The target was a DUF7674 domain-containing protein from Paenibacillus, and the sequence used may represent just one domain of it.

Target sequence: MSTWRRKAIENFSIKFGPMHHDSIYEVFRTLLEMVVEAHKNKDENLLKDIYDYAEWCSDQKAHDLWNAAGVSFYEHLIDSEITLKSIPYWIKPEIFMNIKGLLQWRLKSEEDFRRLVDCYNKVNGTNIEY

Its binding site was a largely helical surface mixing aromatic, aliphatic and polar side chains. Against it sat an 89-residue minibinder, which made contact mainly through its second and third helices.

Starting binder: MTNSERIREILEEARAARAEVLKKKDFPRDGLAAIFQRLIDLAESALARAERVESGEEEDDDDTRRDLRYNIERLRYQLRERRERLAEL

All structures were computed, and each outcome came from comparing predicted interfaces, with nothing measured in the laboratory.

At the start, the binder's second helix ran from a target patch containing Leu102, Gln104 and Trp105 to another containing His63, Trp66 and Asn67. Its third helix met target Tyr25, Asn67 and Trp105. Every swap was made in the binder, and each mutant was built from and compared with the reference, meaning the best design up to that point.

## Mutant 1: position 45

With Ser45 changed to Trp, the binder was predicted to bind more strongly. The serine, on the second helix, had touched target His63 and hydrogen-bonded to it. Tryptophan gave up that bond but lay across target Ala62, His63 and Asp64, so broader coverage probably outweighed the lost polar contact. This mutant became the reference.

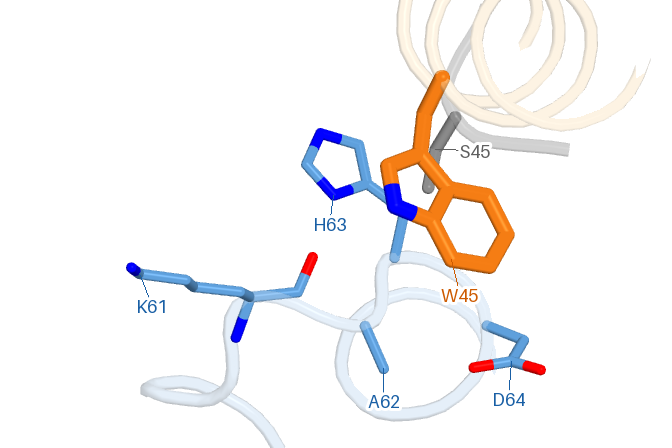
Ser45 to Trp is shown with the old side chain gray, the new one orange, and target Lys61, Ala62, His63 and Asp64 blue. These views use one predicted model apiece and draw its polar contacts as dashes; the text counts only contacts that most of the models share.

## Mutant 2: positions 28 and 38

The affinity of the mutant pairing Pro28 to Leu with Arg38 to Phe was estimated to be close to the reference's. In a binder loop, proline had only grazed target Gln104, whereas leucine reached Trp105 and Lys108. On the second helix, Arg38 had rested against target Trp66 and Leu102, hydrogen-bonding to Asn67 and the Trp66 backbone. Phenylalanine lost the bond to Trp66 but added packing against target Asn67 and Gly70. Gains and losses may have cancelled, and neither swap was kept.

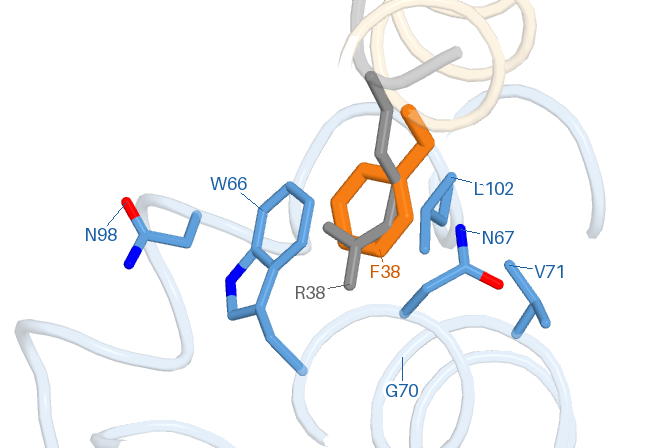
Arg38 to Phe is shown beside target Trp66, Asn67, Gly70 and Leu102.

## Mutant 3: position 45

Binding was modelled for Trp45 to Gln, which hurt it badly. Glutamine still touched target Ala62 and His63 and hydrogen-bonded to the backbone of Lys61 and His63, but no longer covered Asp64. Bonds from binder Gly31 to target Gln104 and from binder Gln78 to target Asn67 also disappeared. New hydrogen bonds apparently could not replace the broad ring, and Trp45 stayed.

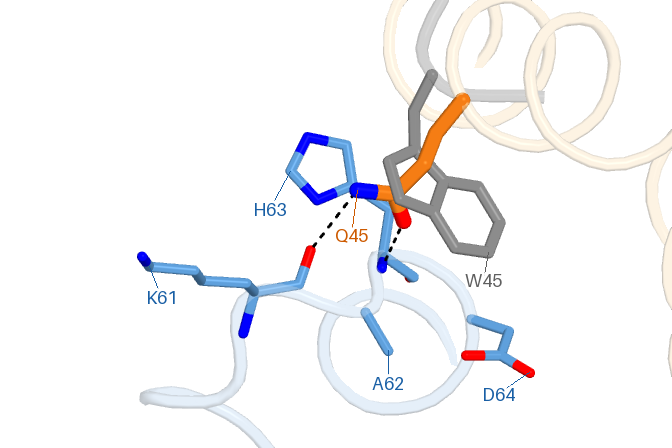
Trp45 to Gln is shown against target Lys61 through Asp64.

## Mutant 4: position 35

Once Ile35 was changed to Lys, the binder was expected to bind far less strongly. Isoleucine, on the second helix, had leaned against target Trp105. The mutant could not be placed reliably, so its contacts were unknown, and it was dropped. A plausible cause was the cost of taking a charged amine out of water and into a greasy patch.

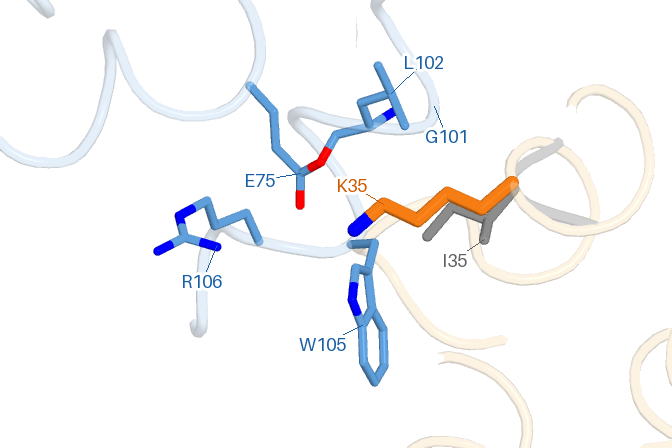
Ile35 to Lys is overlaid on the earlier design's pose, near target Leu102 and Trp105.

## Mutant 5: positions 38 and 45

Estimated affinity fell far below the reference's when Arg38 to Lys was combined with Trp45 to Ser. The old side chains had together covered target Ala62 through Asp64, Trp66 and Leu102, but no trustworthy arrangement emerged for their replacements. Serine undid the earlier gain, while lysine kept arginine's charge without its flat, hydrogen-bonding end. Their shares of the loss could not be separated, and both were discarded.

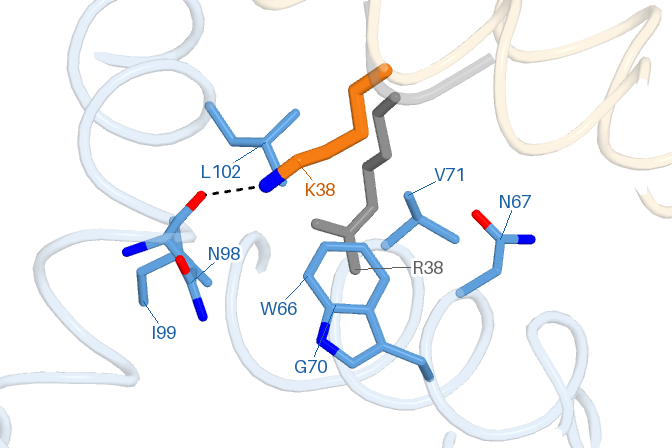
Arg38 to Lys is shown near target Trp66, Asn67 and Leu102.

## Mutant 6: position 38

Arg38 to Gly was evaluated alone and greatly weakened predicted binding. Arginine's packing and hydrogen bonds gave way to a faint touch on target Trp66. Elsewhere, binder Asp67 formed a salt bridge with target Arg5 but approached the similarly charged target Asp64. Glycine probably left a gap in the interface, and its flexibility may also have loosened the helix. The reference stood.

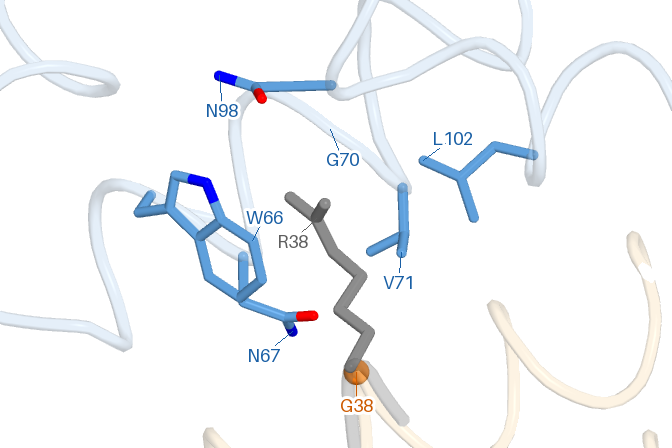
Arg38 to Gly is shown facing target Trp66, Asn67 and Leu102.

## Mutant 7: position 35

With Ile35 swapped to Phe, the binder was predicted to hold the target less tightly. The side chain's contact moved from target Trp105 to Leu102. Binder Arg66 and Asp67 gained salt bridges to target Asp22 and Arg5, respectively, though Asp67 also neared the negative target Asp64. Both side chains being hydrophobic, the loss suggested that shape mattered here too. Isoleucine was retained.

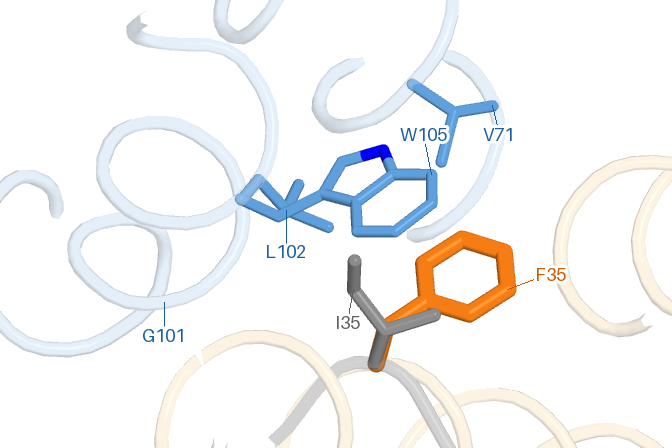
Ile35 to Phe is shown among target Val71, Gly101, Leu102 and Trp105.

## Mutant 8: positions 34 and 38

The mutant carrying Ala34 to Gly and Arg38 to Gln had a lower estimated affinity than the reference. On the second helix, position 34 lost its slight contact with target Gly101, and glutamine merely brushed target Trp66, Asn98 and Leu102. Binder Gly31 lost its bond to target Gln104, and binder Arg82 its salt bridge to target Glu75. Thinner packing may have outweighed new contacts with target Arg5 and Lys108, but neither swap could be blamed alone. Neither was kept.

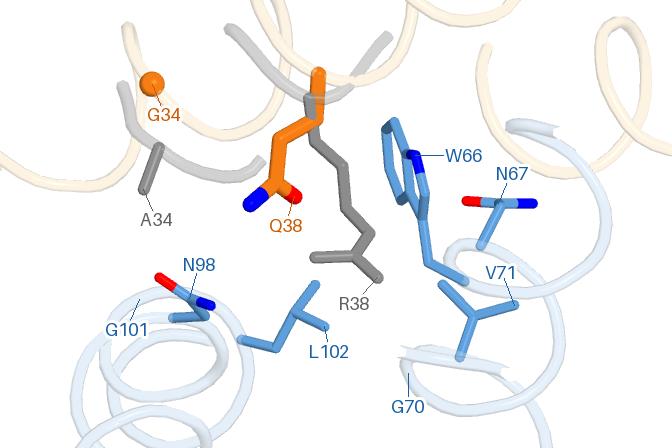
Ala34 to Gly and Arg38 to Gln are shown near target Trp66, Asn98, Gly101 and Leu102.

## Mutant 9: position 27

Binding was computed for Phe27 to Arg, which neither helped nor hurt. This loop phenylalanine had lain against target Gln104, Ser109 and Glu110, while arginine found no lasting partner. Those contacts therefore seemed to contribute little, a reminder that a residue can touch the target without anchoring the binder. The reference was unchanged.

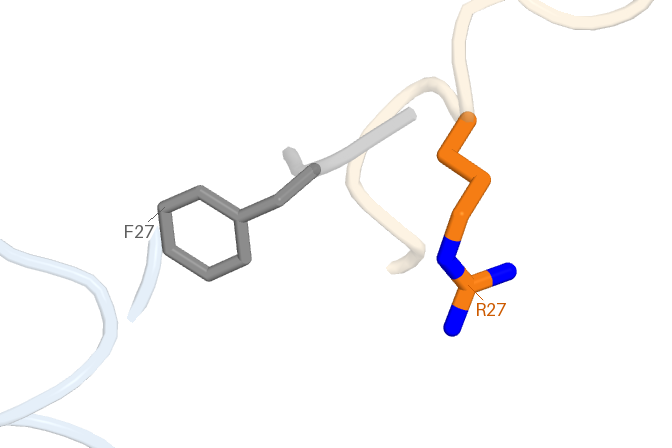
Phe27 to Arg is shown with the old binder overlaid on the new pose and no target residue near enough to draw.

## Mutant 10: position 45

After Trp45 was changed to His, the binder was expected to bind less strongly. Histidine kept contact with target His63 but lost Ala62 and Asp64 on either side. Its smaller, more polar ring apparently could not span the surface that tryptophan had covered, and the swap was set aside.

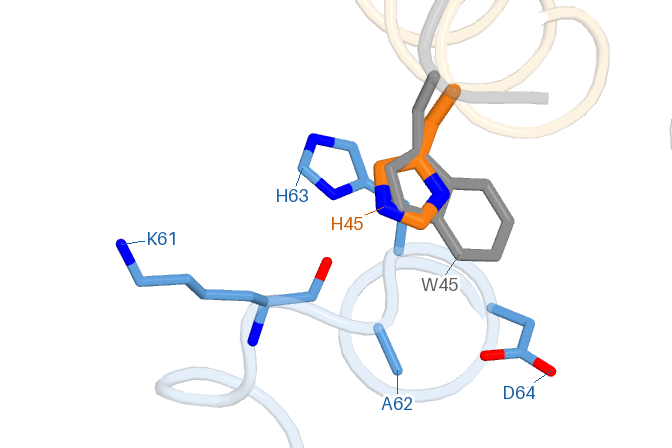
Trp45 to His is shown beside target Ala62, His63 and Asp64.

## Mutant 11: position 27

The Phe27 to Tyr mutant's estimated affinity was about level with the reference's. Tyrosine still met target Gln104 and Glu110, though no longer Ser109. Together with the arginine result, this suggested a tolerant loop position. Phe27 remained.

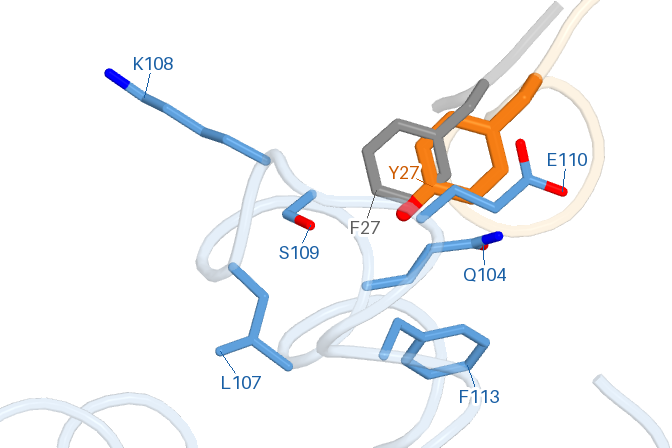
Phe27 to Tyr is shown near target Gln104, Ser109 and Glu110.

## Mutant 12: position 38

Binding was modelled for Arg38 to Trp, which helped it. Tryptophan preserved arginine's packing against target Trp66 and Leu102, extended it to Asn67, Gly70 and Ile99, and had a backbone hydrogen bond with Asn67. Binder Phe27, Ala34 and Leu42 also gained contacts, although binder Arg82 lost its salt bridge to target Glu75. This patch seemed to reward a large, flat side chain without requiring a positive charge. The mutant became the reference, carrying Trp38 and Trp45.

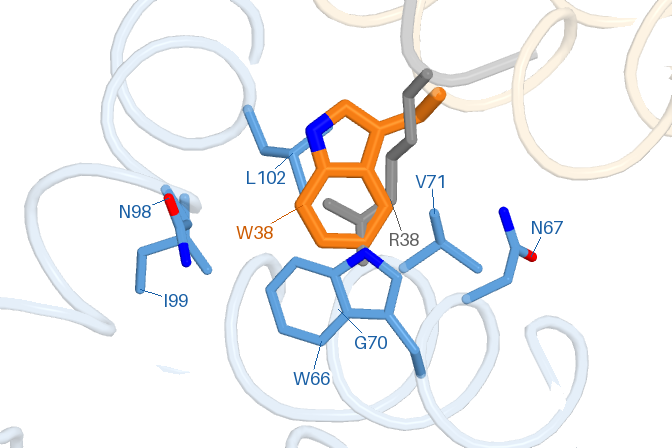
Arg38 to Trp is shown among target Trp66, Asn67, Gly70, Ile99 and Leu102.

## Mutant 13: position 31

With Gly31 changed to Thr, weaker binding was predicted. Glycine, early in the second helix, had made a backbone hydrogen bond to target Gln104. Threonine also bonded to Gln104 and pressed against it and Gly101, but binder Phe27 lost contact with target Gln104, Lys108 and Ser109. The added bulk may have prevented a close approach, despite distant gains at target Arg5 and Asp22. Glycine stayed.

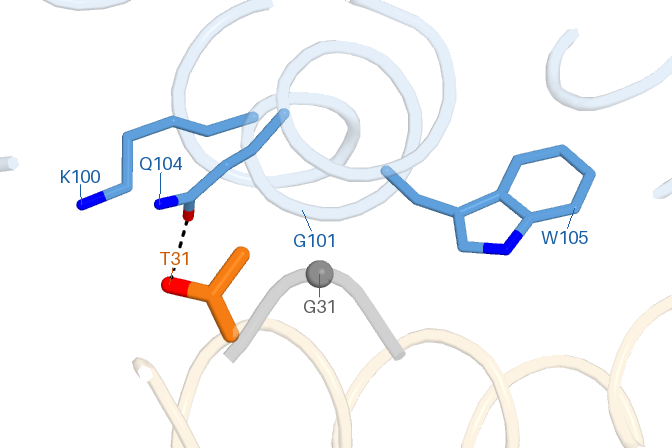
Gly31 to Thr is shown beside target Gly101, Gln104 and Trp105.

## Mutant 14: position 74

The Arg74 to Ala mutant's affinity was estimated to exceed the reference's. Both side chains, on the third helix, touched target Tyr25, so that contact alone did not explain the gain. Elsewhere, binder Ile35 reached target Leu102, binder Asp67 paired with target Arg5, and binder Tyr70 moved its hydrogen bond from target Ser23 to Asp64. A small, helix-favoring residue may have let the helix settle better. Ala74 was carried forward.

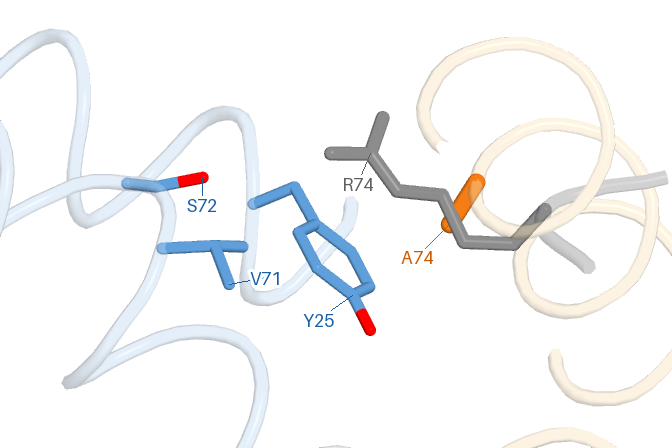
Arg74 to Ala is shown facing target Tyr25, Val71 and Ser72.

## Mutant 15: position 88

Glu88 to Val was evaluated and hurt predicted binding. Neither residue, at the end of the third helix, made a persistent target contact. Farther away, target Asp64 lost its packing with binder Tyr70, gained contact with binder Asn71 and came near the negative binder Asp67. These mixed changes offered no clear explanation, and Glu88 was retained.

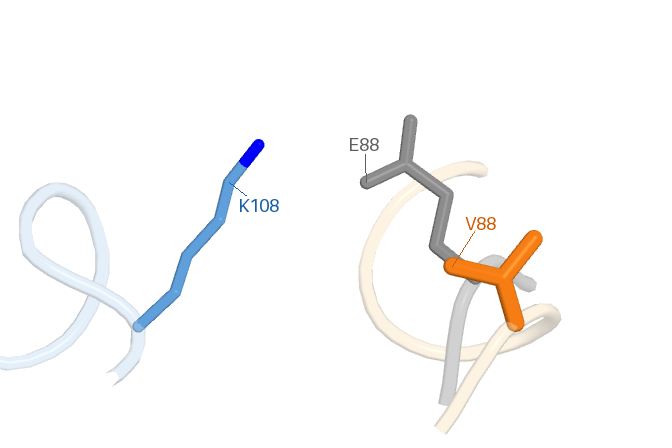
Glu88 to Val is shown with target Lys108.

## Mutant 16: positions 63 and 70

Given both Asp63 to Glu and Tyr70 to Ala, the binder was expected to bind more strongly. On the third helix, Asp63 had lacked a stable partner, whereas the longer glutamate hydrogen-bonded to target Ser2 and formed a salt bridge with Arg5. Binder Tyr70 had touched target Trp4, Ser23 through Tyr25, and Asp64; alanine kept only Tyr25. Meanwhile, binder Asn71 gained hydrogen bonds to target Tyr25 and Asp64. Longer reach, reduced crowding or both could have been responsible, and the two swaps entered the reference together.

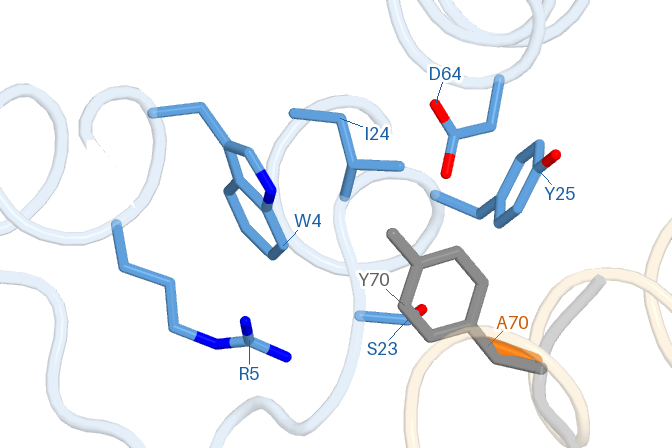
Tyr70 to Ala is shown near target Trp4, Arg5, Tyr25 and Asp64.

## Mutant 17: position 45

The Trp45 to Ser mutant had a far lower estimated affinity than the reference. Coverage of target Ala62 through Asp64 shrank to His63 alone, and hydrogen bonds from binder Glu63 to target Ser2 and binder Gln78 to target Asn67 were lost. Even with the intervening gains, the interface appeared to depend on the large ring, which was kept.

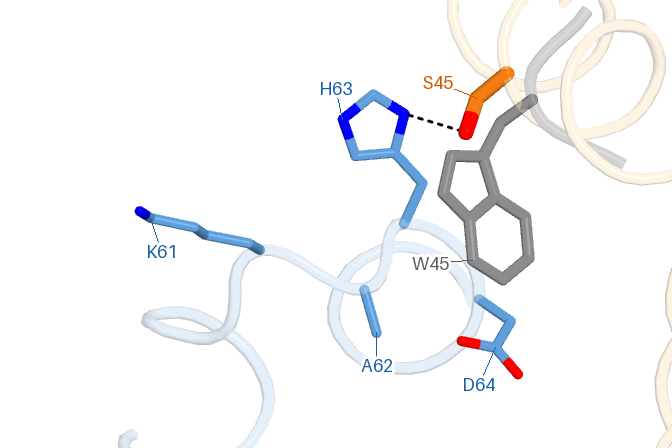
Trp45 to Ser is shown against target Lys61 through Asp64.

## Mutant 18: positions 35 and 82

Binding was computed for Ile35 to Leu together with Arg82 to Gln, and the pair weakened it. Leucine met target Leu102 and Trp105, as isoleucine had. On the third helix, glutamine lost arginine's salt bridge to target Glu75 and its contact with Trp105. Binder Trp38 gained a bond to target Asn67, while binder Leu42 parted from target Asp64. Losing arginine's contacts was a plausible cause, but leucine's different branching could also have mattered. Neither swap was adopted.

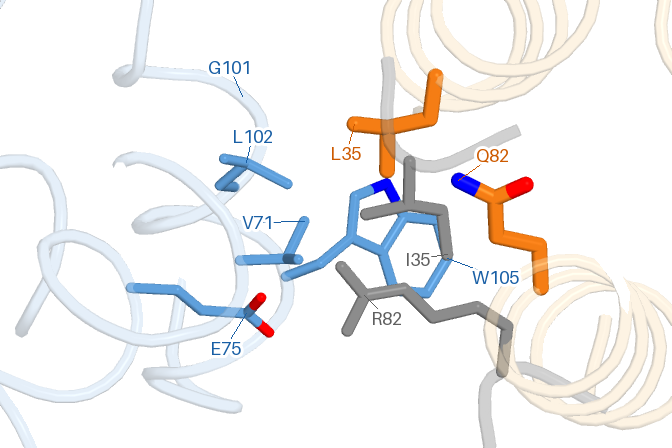
Ile35 to Leu and Arg82 to Gln are shown near target Glu75, Leu102 and Trp105.

## What the target wanted

The best design was mutant 16, predicted to bind far better than the start, with a confidently modelled interface. It carried Arg38 to Trp, Ser45 to Trp, Asp63 to Glu, Tyr70 to Ala and Arg74 to Ala.

Final binder: MTNSERIREILEEARAARAEVLKKKDFPRDGLAAIFQWLIDLAEWALARAERVESGEEEDDDETRRDLRANIEALRYQLRERRERLAEL

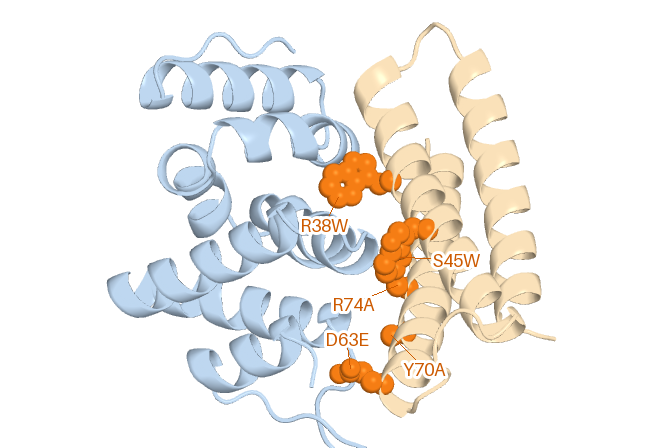
The final complex is shown with the target pale blue, the binder pale orange, and side chains that differ from the start as orange spheres.

The predictions favored a second helix with broad aromatic anchors: binder Trp45 across target Ala62 through Asp64, and binder Trp38 against target Trp66, Gly70, Ile99 and Leu102. Beside them, they preferred branched, hydrophobic Ile35 facing target Leu102 and Trp105, and tiny Gly31 next to target Gln104.

On the third helix, they favored a small residue at 74 facing target Tyr25 and, as a pair, Ala70 with an acidic Glu63 long enough to reach target Ser2 and Arg5. Binder Asp67, Asn71, Gln78, Arg82 and Arg85 supplied further polar contacts, though none was tested alone. Loop position 27 tolerated both replacements tried.

The predictions argued against smaller side chains at binder position 45, stripping the side chain from 38, a positive charge or aromatic ring at 35, and added bulk at 31. They also disfavored Leu35 combined with Gln82 and, for unclear reasons, valine at 88.